# Designing a minibinder for 7-cyano-7-deazaguanine synthase

Target sequence: MTDSTAIALLSGGLDSATAAALAIKSGFRVIGLSFDYGQRHRRELDAAVEIAKALNLAEHHTINVDLAMWGGSSLTDHAQTLPTSGVETSIIPNTYVPGRNTVFIAIGLSLAEARGADRLVLGVNAVDYSGYPDCRPDYLEAFQDLADLSSRAGREGHGPKLWAPLVEWSKQQIAEEALHLGIPIERTWSCYSGGDVPCGVCDSCRIRDEALLAAGRPDLCSPGRP

Starting binder: RWRRLRELIRRYRRRGRRMRTEEEVSALYSELYRALLDEGKLGEFSGKTEEEKRLRREVYAEVQEARAEKERLKRELRQ

In silico complex, binder last:
Amino acid sequence: MTDSTAIALLSGGLDSATAAALAIKSGFRVIGLSFDYGQRHRRELDAAVEIAKALNLAEHHTINVDLAMWGGSSLTDHAQTLPTSGVETSIIPNTYVPGRNTVFIAIGLSLAEARGADRLVLGVNAVDYSGYPDCRPDYLEAFQDLADLSSRAGREGHGPKLWAPLVEWSKQQIAEEALHLGIPIERTWSCYSGGDVPCGVCDSCRIRDEALLAAGRPDLCSPGRP
Amino acid sequence: RWRRLRELIRRYRRRGRRMRTEEEVSALYSELYRALLDEGKLGEFSGKTEEEKRLRREVYAEVQEARAEKERLKRELRQ
């Protein structure tokens, strides 16, 4: 049996955990990669470690990339107010961290090359949260073209493939699949506020809670939910 | 192969139009989405030729339409 390797970007959230679990189910040896980029919601890093253990990942790396140096995002700048109104798909929210996914994917491709991995697994979802420009299918197509040009293996047709299995899924569908896969949803973290419990009012909490309610699991929703 | 994914989506959509309850529609479409993931190509963005890129985009558009049709069917059955 040939063991194929995949790198999975792990944020500690439900989407990335689900995507990583799908890679495992597909038969890949999965290596997790997480980023400490100066985010105020640092509990996600602890969650990523717990998810890596729960999924029994082959390796798990955390890399420091100080994106807070530039400012300009409510996720890295404590002076900015986190959004508490709904998500608007036509406006880039102030929670957008400039260049974050581009940097993460580039670093992930580097690790993929170093490990001979066939895939870089992304938990991106464009259906219910499409305000961010760096999670859309056209962005991912362009990045794949760039990746294919960036190495000899890519130019020969056997470089790493970006794989975003959830890109066309709703948050409800993702929550349902996570339940089906047995992911410890209670150990995932997506709240932006940086507190000890999910706040229930930031956009990330609202989206997650709506998905869990729709999946029939109000018991897994934020305790701070109104 | 992208053509197999299109055939799978179309087969499930035909079955979905014959379902009689919201629960049957939901279960059927959940089965579809898992089958699409098991084929292993859904979620990829590779493709060297314009024909491959076009076919991939058509499949992704059909996944989006299948999701929309699932919701339309469920609304109709609630009435």

All structures and binding outcomes here are computed predictions, not measurements.

## The binder's loop

Trial 1. Does E44V+F45M make the binder bind the target better?

Result: No, predicted binding is far worse, and the starting design remains the incumbent. Binder E44 originally forms a salt bridge with target R119, while binder F45 rests against target P137, L140, E141 and A164. The mutant cannot be placed reliably on the target, and neither mutation can be blamed alone.

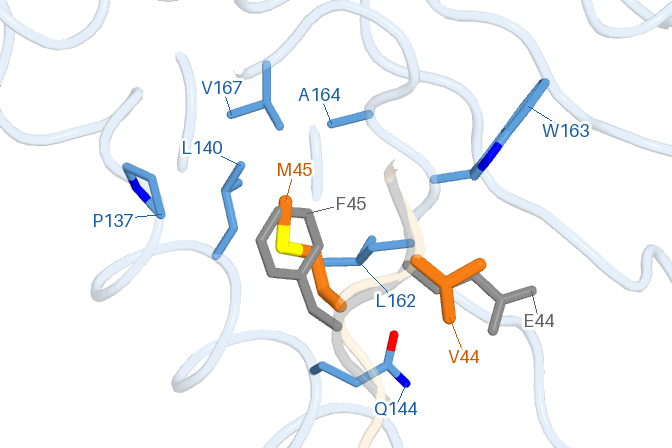
E44V+F45M near target P137, L140 and W163, with old side chains gray, new ones orange and target residues blue. Each close-up shows one of several predicted models, with close polar atoms joined by dashes; the text counts only contacts that most of the models share.

Trial 2. If G43A is made, would you expect a stronger or weaker binder?

Result: Weaker, by prediction, so the incumbent stays. Binder G43 makes a backbone-to-backbone hydrogen bond with target A164, whereas the alanine variant has no dependable binding arrangement. The loop may need glycine's small size or unusual backbone freedom.

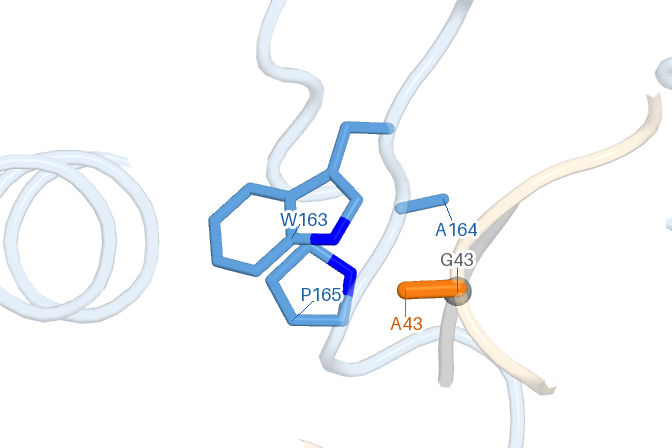
G43A beside target W163, A164 and P165.

## Helix 2 and the adjoining loop

Trial 3. How does predicted affinity change with Y33M?

Result: Predicted affinity rises, and Y33M is carried forward. On binder helix 2, tyrosine lies against target W169 and Q173; methionine keeps both and also reaches target E168. Its flexible chain may fit better than a rigid ring. Binder V63 and R67 also gain contacts with target E168, although the loop loses hydrogen bonds to target R119 and W163.

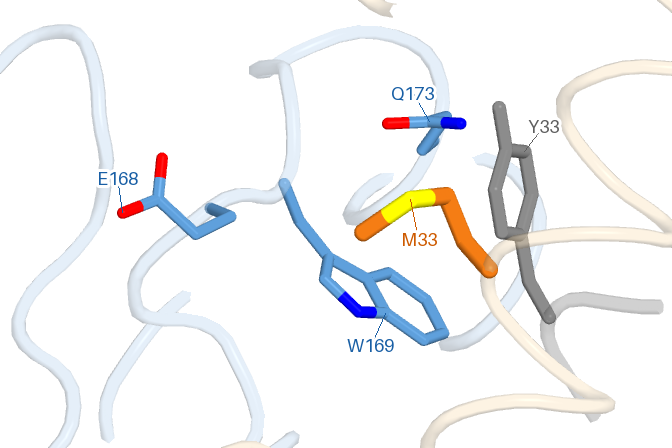
Y33M with target E168, W169 and Q173.

Trial 4. Does L42F+E44D weaken the interaction with the target?

Result: No, the modelled interaction tightens, and both mutations join the incumbent. In the binder's loop, L42 only grazes the target, but F42 contacts target V167 and E168 and restores a backbone hydrogen bond to target W163. The shorter binder D44 gives up the salt bridge to target R119. The contacts suggest that phenylalanine supplies the gain, though this trial cannot separate the mutations.

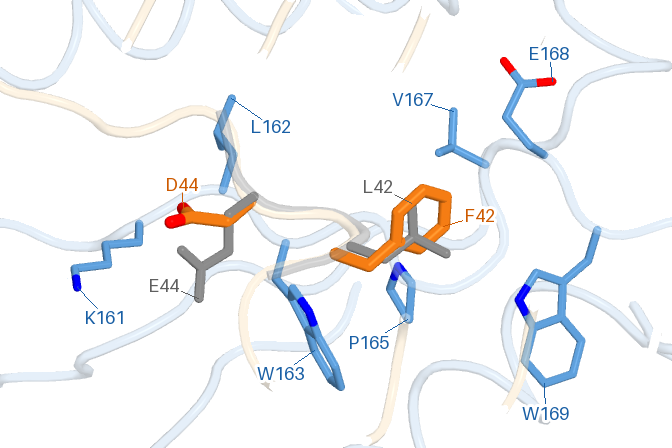
L42F+E44D near target K161, W163, V167 and E168.

## Packing along the helices and loop

Trial 5. Is a colleague correct that Y60F binds more poorly than the incumbent?

Result: No, predicted binding is comparable, and Y60 stays. This tyrosine on binder helix 3 has no consistent partner, whereas phenylalanine, lacking the hydroxyl, meets target P137, V167 and E168. Binder M33 and F42 lose contact with target Q173 and V167 respectively, which may offset the gains.

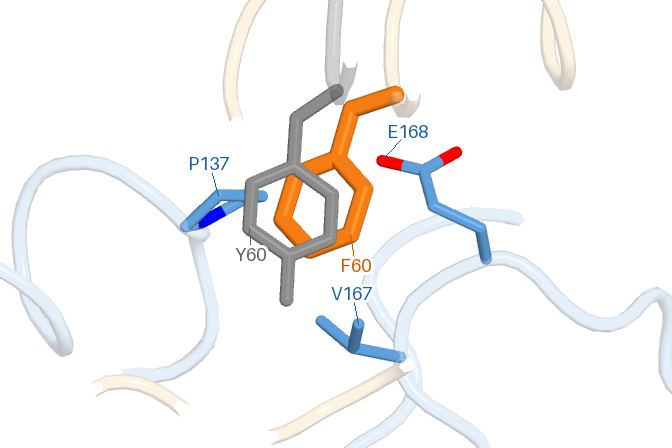
Y60F with target P137, V167 and E168.

Trial 6. Does L37V improve binding?

Result: No, computed binding stays about the same, and L37 is retained. From binder helix 2, leucine touches target L22, P165 and W169. Valine keeps the latter two and exchanges target L22 for W163, so this hydrophobic patch seems to accept either aliphatic side chain.

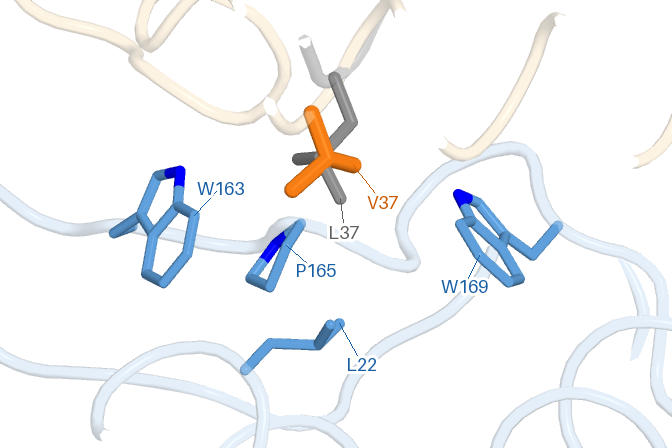
L37V among target L22, W163, P165 and W169.

Trial 7. With G43Y, would you call the binder stronger or weaker?

Result: Much weaker in the prediction, leaving the incumbent unchanged. Glycine bonds the binder's loop to the backbone of target A164, but with tyrosine no trustworthy placement emerges. Together with G43A, this suggests that even a small side chain is costly here, and a bulky one more so.

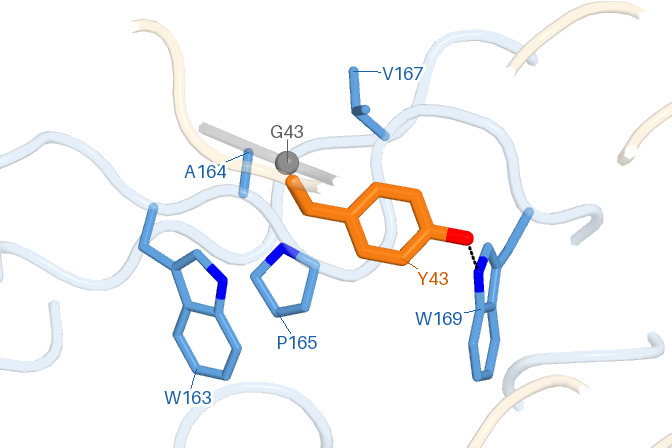
G43Y near target W163, A164 and P165.

Trial 8. What happens to predicted affinity with M33F?

Result: Predicted affinity falls, so binder helix 2 keeps M33. Like the original tyrosine, phenylalanine contacts target W169 and Q173 but misses E168. Both aromatic residues trail methionine, which suggests that the drawback is the ring rather than tyrosine's hydroxyl.

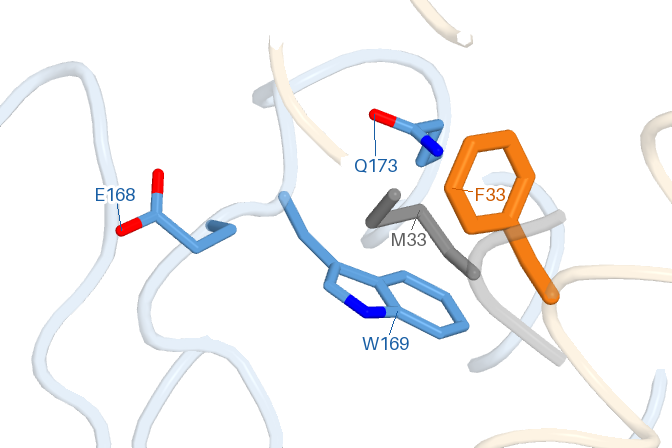
M33F beside target E168, W169 and Q173.

## Helix 3 and target E168

Trial 9. Does Q64R weaken the interaction?

Result: No, the predicted interaction tightens, and Q64R enters the incumbent. On binder helix 3, glutamine leans on target E168 and hydrogen-bonds to it. Arginine preserves the packing and forms a salt bridge, so charge pairing is a plausible cause. Other contacts shift too: binder S30 gains a hydrogen bond to target E176, binder Y60 meets target V167, and binder M33 retains only target W169.

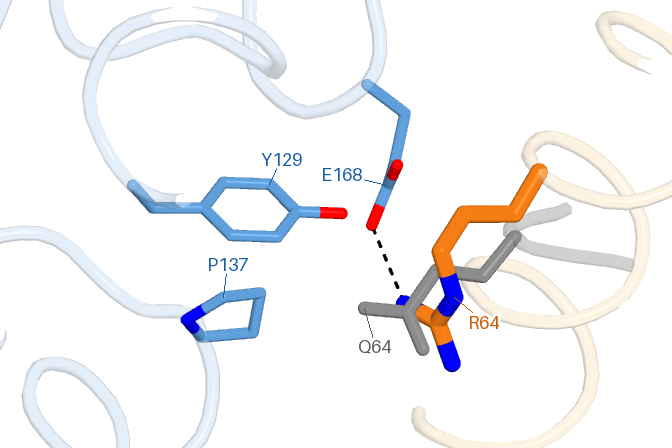
Q64R with target Y129, P137 and E168.

## The loop along the target's strand

Trial 10. A colleague thinks D44L binds more poorly than the incumbent; do you agree?

Result: No, modelled binding is comparable, and D44 remains. This aspartate in the binder's loop only brushes target K161, L162 and W163. Leucine settles against target K161 and W163, but the extra packing brings no evident benefit.

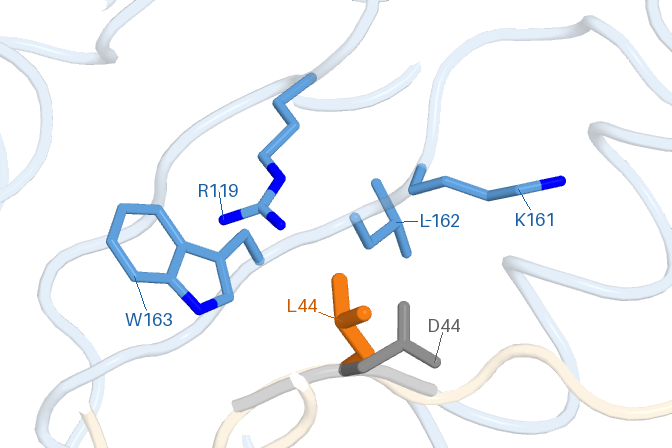
D44L near target R119, K161, L162 and W163.

Trial 11. Does G43A+S46G make the binder bind better?

Result: No, it is predicted to bind far worse, and the incumbent stands. Binder A43 keeps the backbone bond to target A164 and adds contact with target W163 and P165. Binder S46 lies against target Q144 and K161, whereas G46 offers only a backbone hydrogen bond to that glutamine. Alanine may strain the loop while the new glycine loosens it. G43A alone is unfavorable in trial 2, but each mutation's share here is unknown.

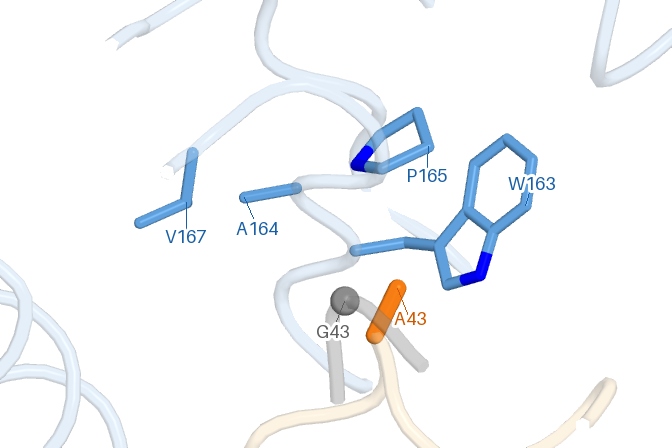
The G43A mutation of this pair, with target W163, A164, P165 and V167.

## Charged positions on the helices

Trial 12. If R34E+K53Q is made, is the binder stronger or weaker?

Result: Far weaker, as computed, and neither mutation is kept. R34 on binder helix 2 forms a salt bridge with target E177. Glutamate instead puts like charges together, despite finding a salt bridge to target K25 and a hydrogen bond to target H180. On binder helix 3, K53 skims target E141 and D145, and Q53 has no lasting contact. Repulsion at binder position 34 is the likelier cause, though it is not tested alone.

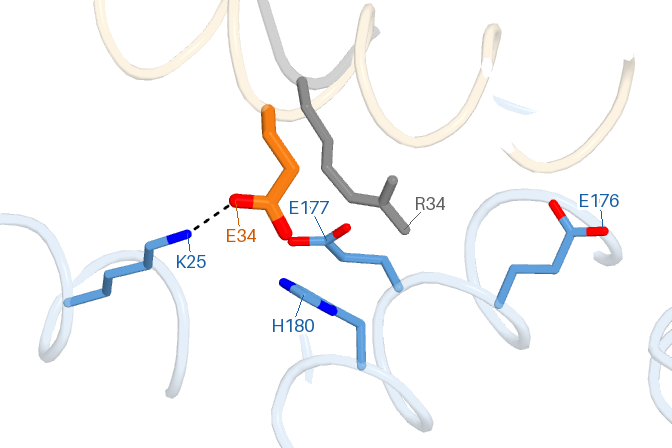
R34E among target K25, E176, E177 and H180.

## The surface from target K161 to E168

Trial 13. How does predicted affinity respond to F42V+Y60E?

Result: Predicted affinity falls sharply, so the incumbent holds. Binder F42, in the loop, covers target P165 and V167, and binder Y60, on helix 3, touches that same valine. Binder V42 scarcely reaches the surface and loses the backbone bond to target W163, while binder E60 brings a negative charge beside target E168. Lost packing and repulsion could both contribute.

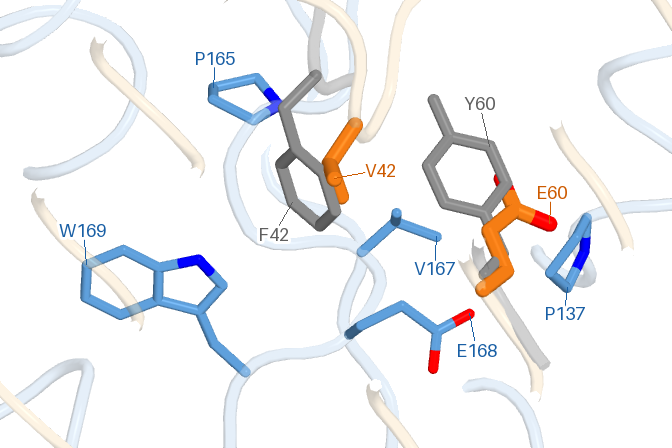
F42V+Y60E near target P165, V167 and E168.

Trial 14. Does F42L weaken the interaction?

Result: Yes, it greatly weakens the predicted interaction, and F42 stays. Leucine preserves the loop's backbone bond to target W163 but loses the packing against target P165 and V167. Binder Y60 also loses its contact with that valine. This reversal isolates binder position 42, supporting the inference that the broad phenylalanine ring drives the gain in trial 4.

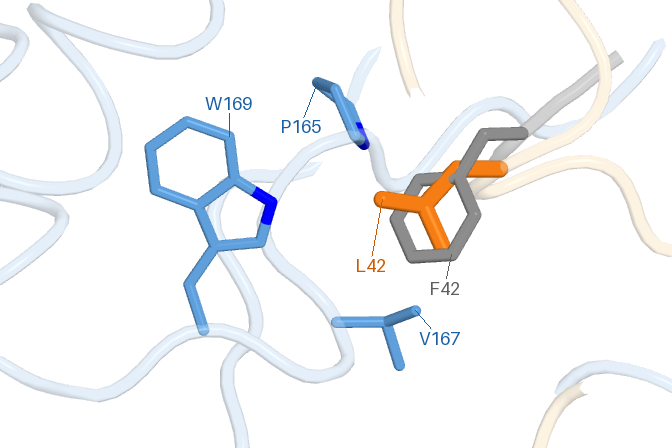
F42L with target P165, V167 and W169.

Trial 15. Is it true, as a colleague thinks, that D44I binds more poorly than the incumbent?

Result: Yes, predicted binding is far poorer, and D44 is retained. Both residues make only glancing contact around target L162 and W163, yet with isoleucine the binder shifts and its Y60 leaves target V167. The local contacts do not explain so large a loss. Since leucine is tolerated, isoleucine's branching next to the backbone may distort the loop; the valine in trial 1 shares that shape.

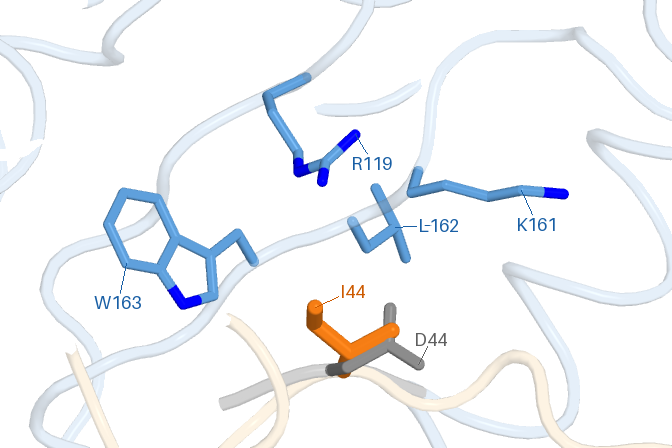
D44I near target R119, K161, L162 and W163.

## The whole interface

The best design carries Y33M+L42F+E44D+Q64R and is predicted to bind far better than the start, with a confidently modelled interface.

Its sequence: RWRRLRELIRRYRRRGRRMRTEEEVSALYSELMRALLDEGKFGDFSGKTEEEKRLRREVYAEVREARAEKERLKRELRQ

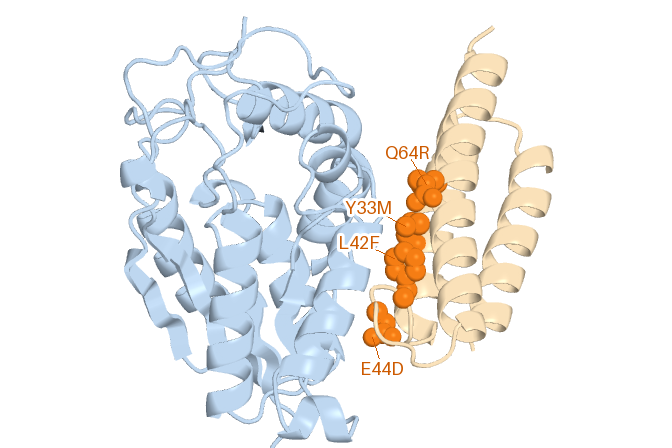
The final complex, with the target pale blue, the binder pale orange and side chains that differ from the start as orange spheres.

In the binder's loop, the predictions favor phenylalanine at 42 over target P165 and V167, and glycine at 43 against the backbone of target A164. Binder position 44 accepts aspartate or leucine. Binder F45 covers target P137, L140 and E141, though it is never varied alone.

On binder helix 2, they favor flexible methionine at 33 against target W169, leucine or valine at 37, and probably a positive charge at 34 facing target E177. On binder helix 3, they favor arginine at 64, which joins R67 in pairing with target E168. Binder R56 and R57 form salt bridges with target E141 but are untested.

The predictions argue against aromatic rings at binder position 33, smaller aliphatic residues at 42, replacing glycine at 43, and isoleucine at 44. More tentatively, since the evidence comes from paired mutations, they disfavor acidic residues facing target E168 or E177.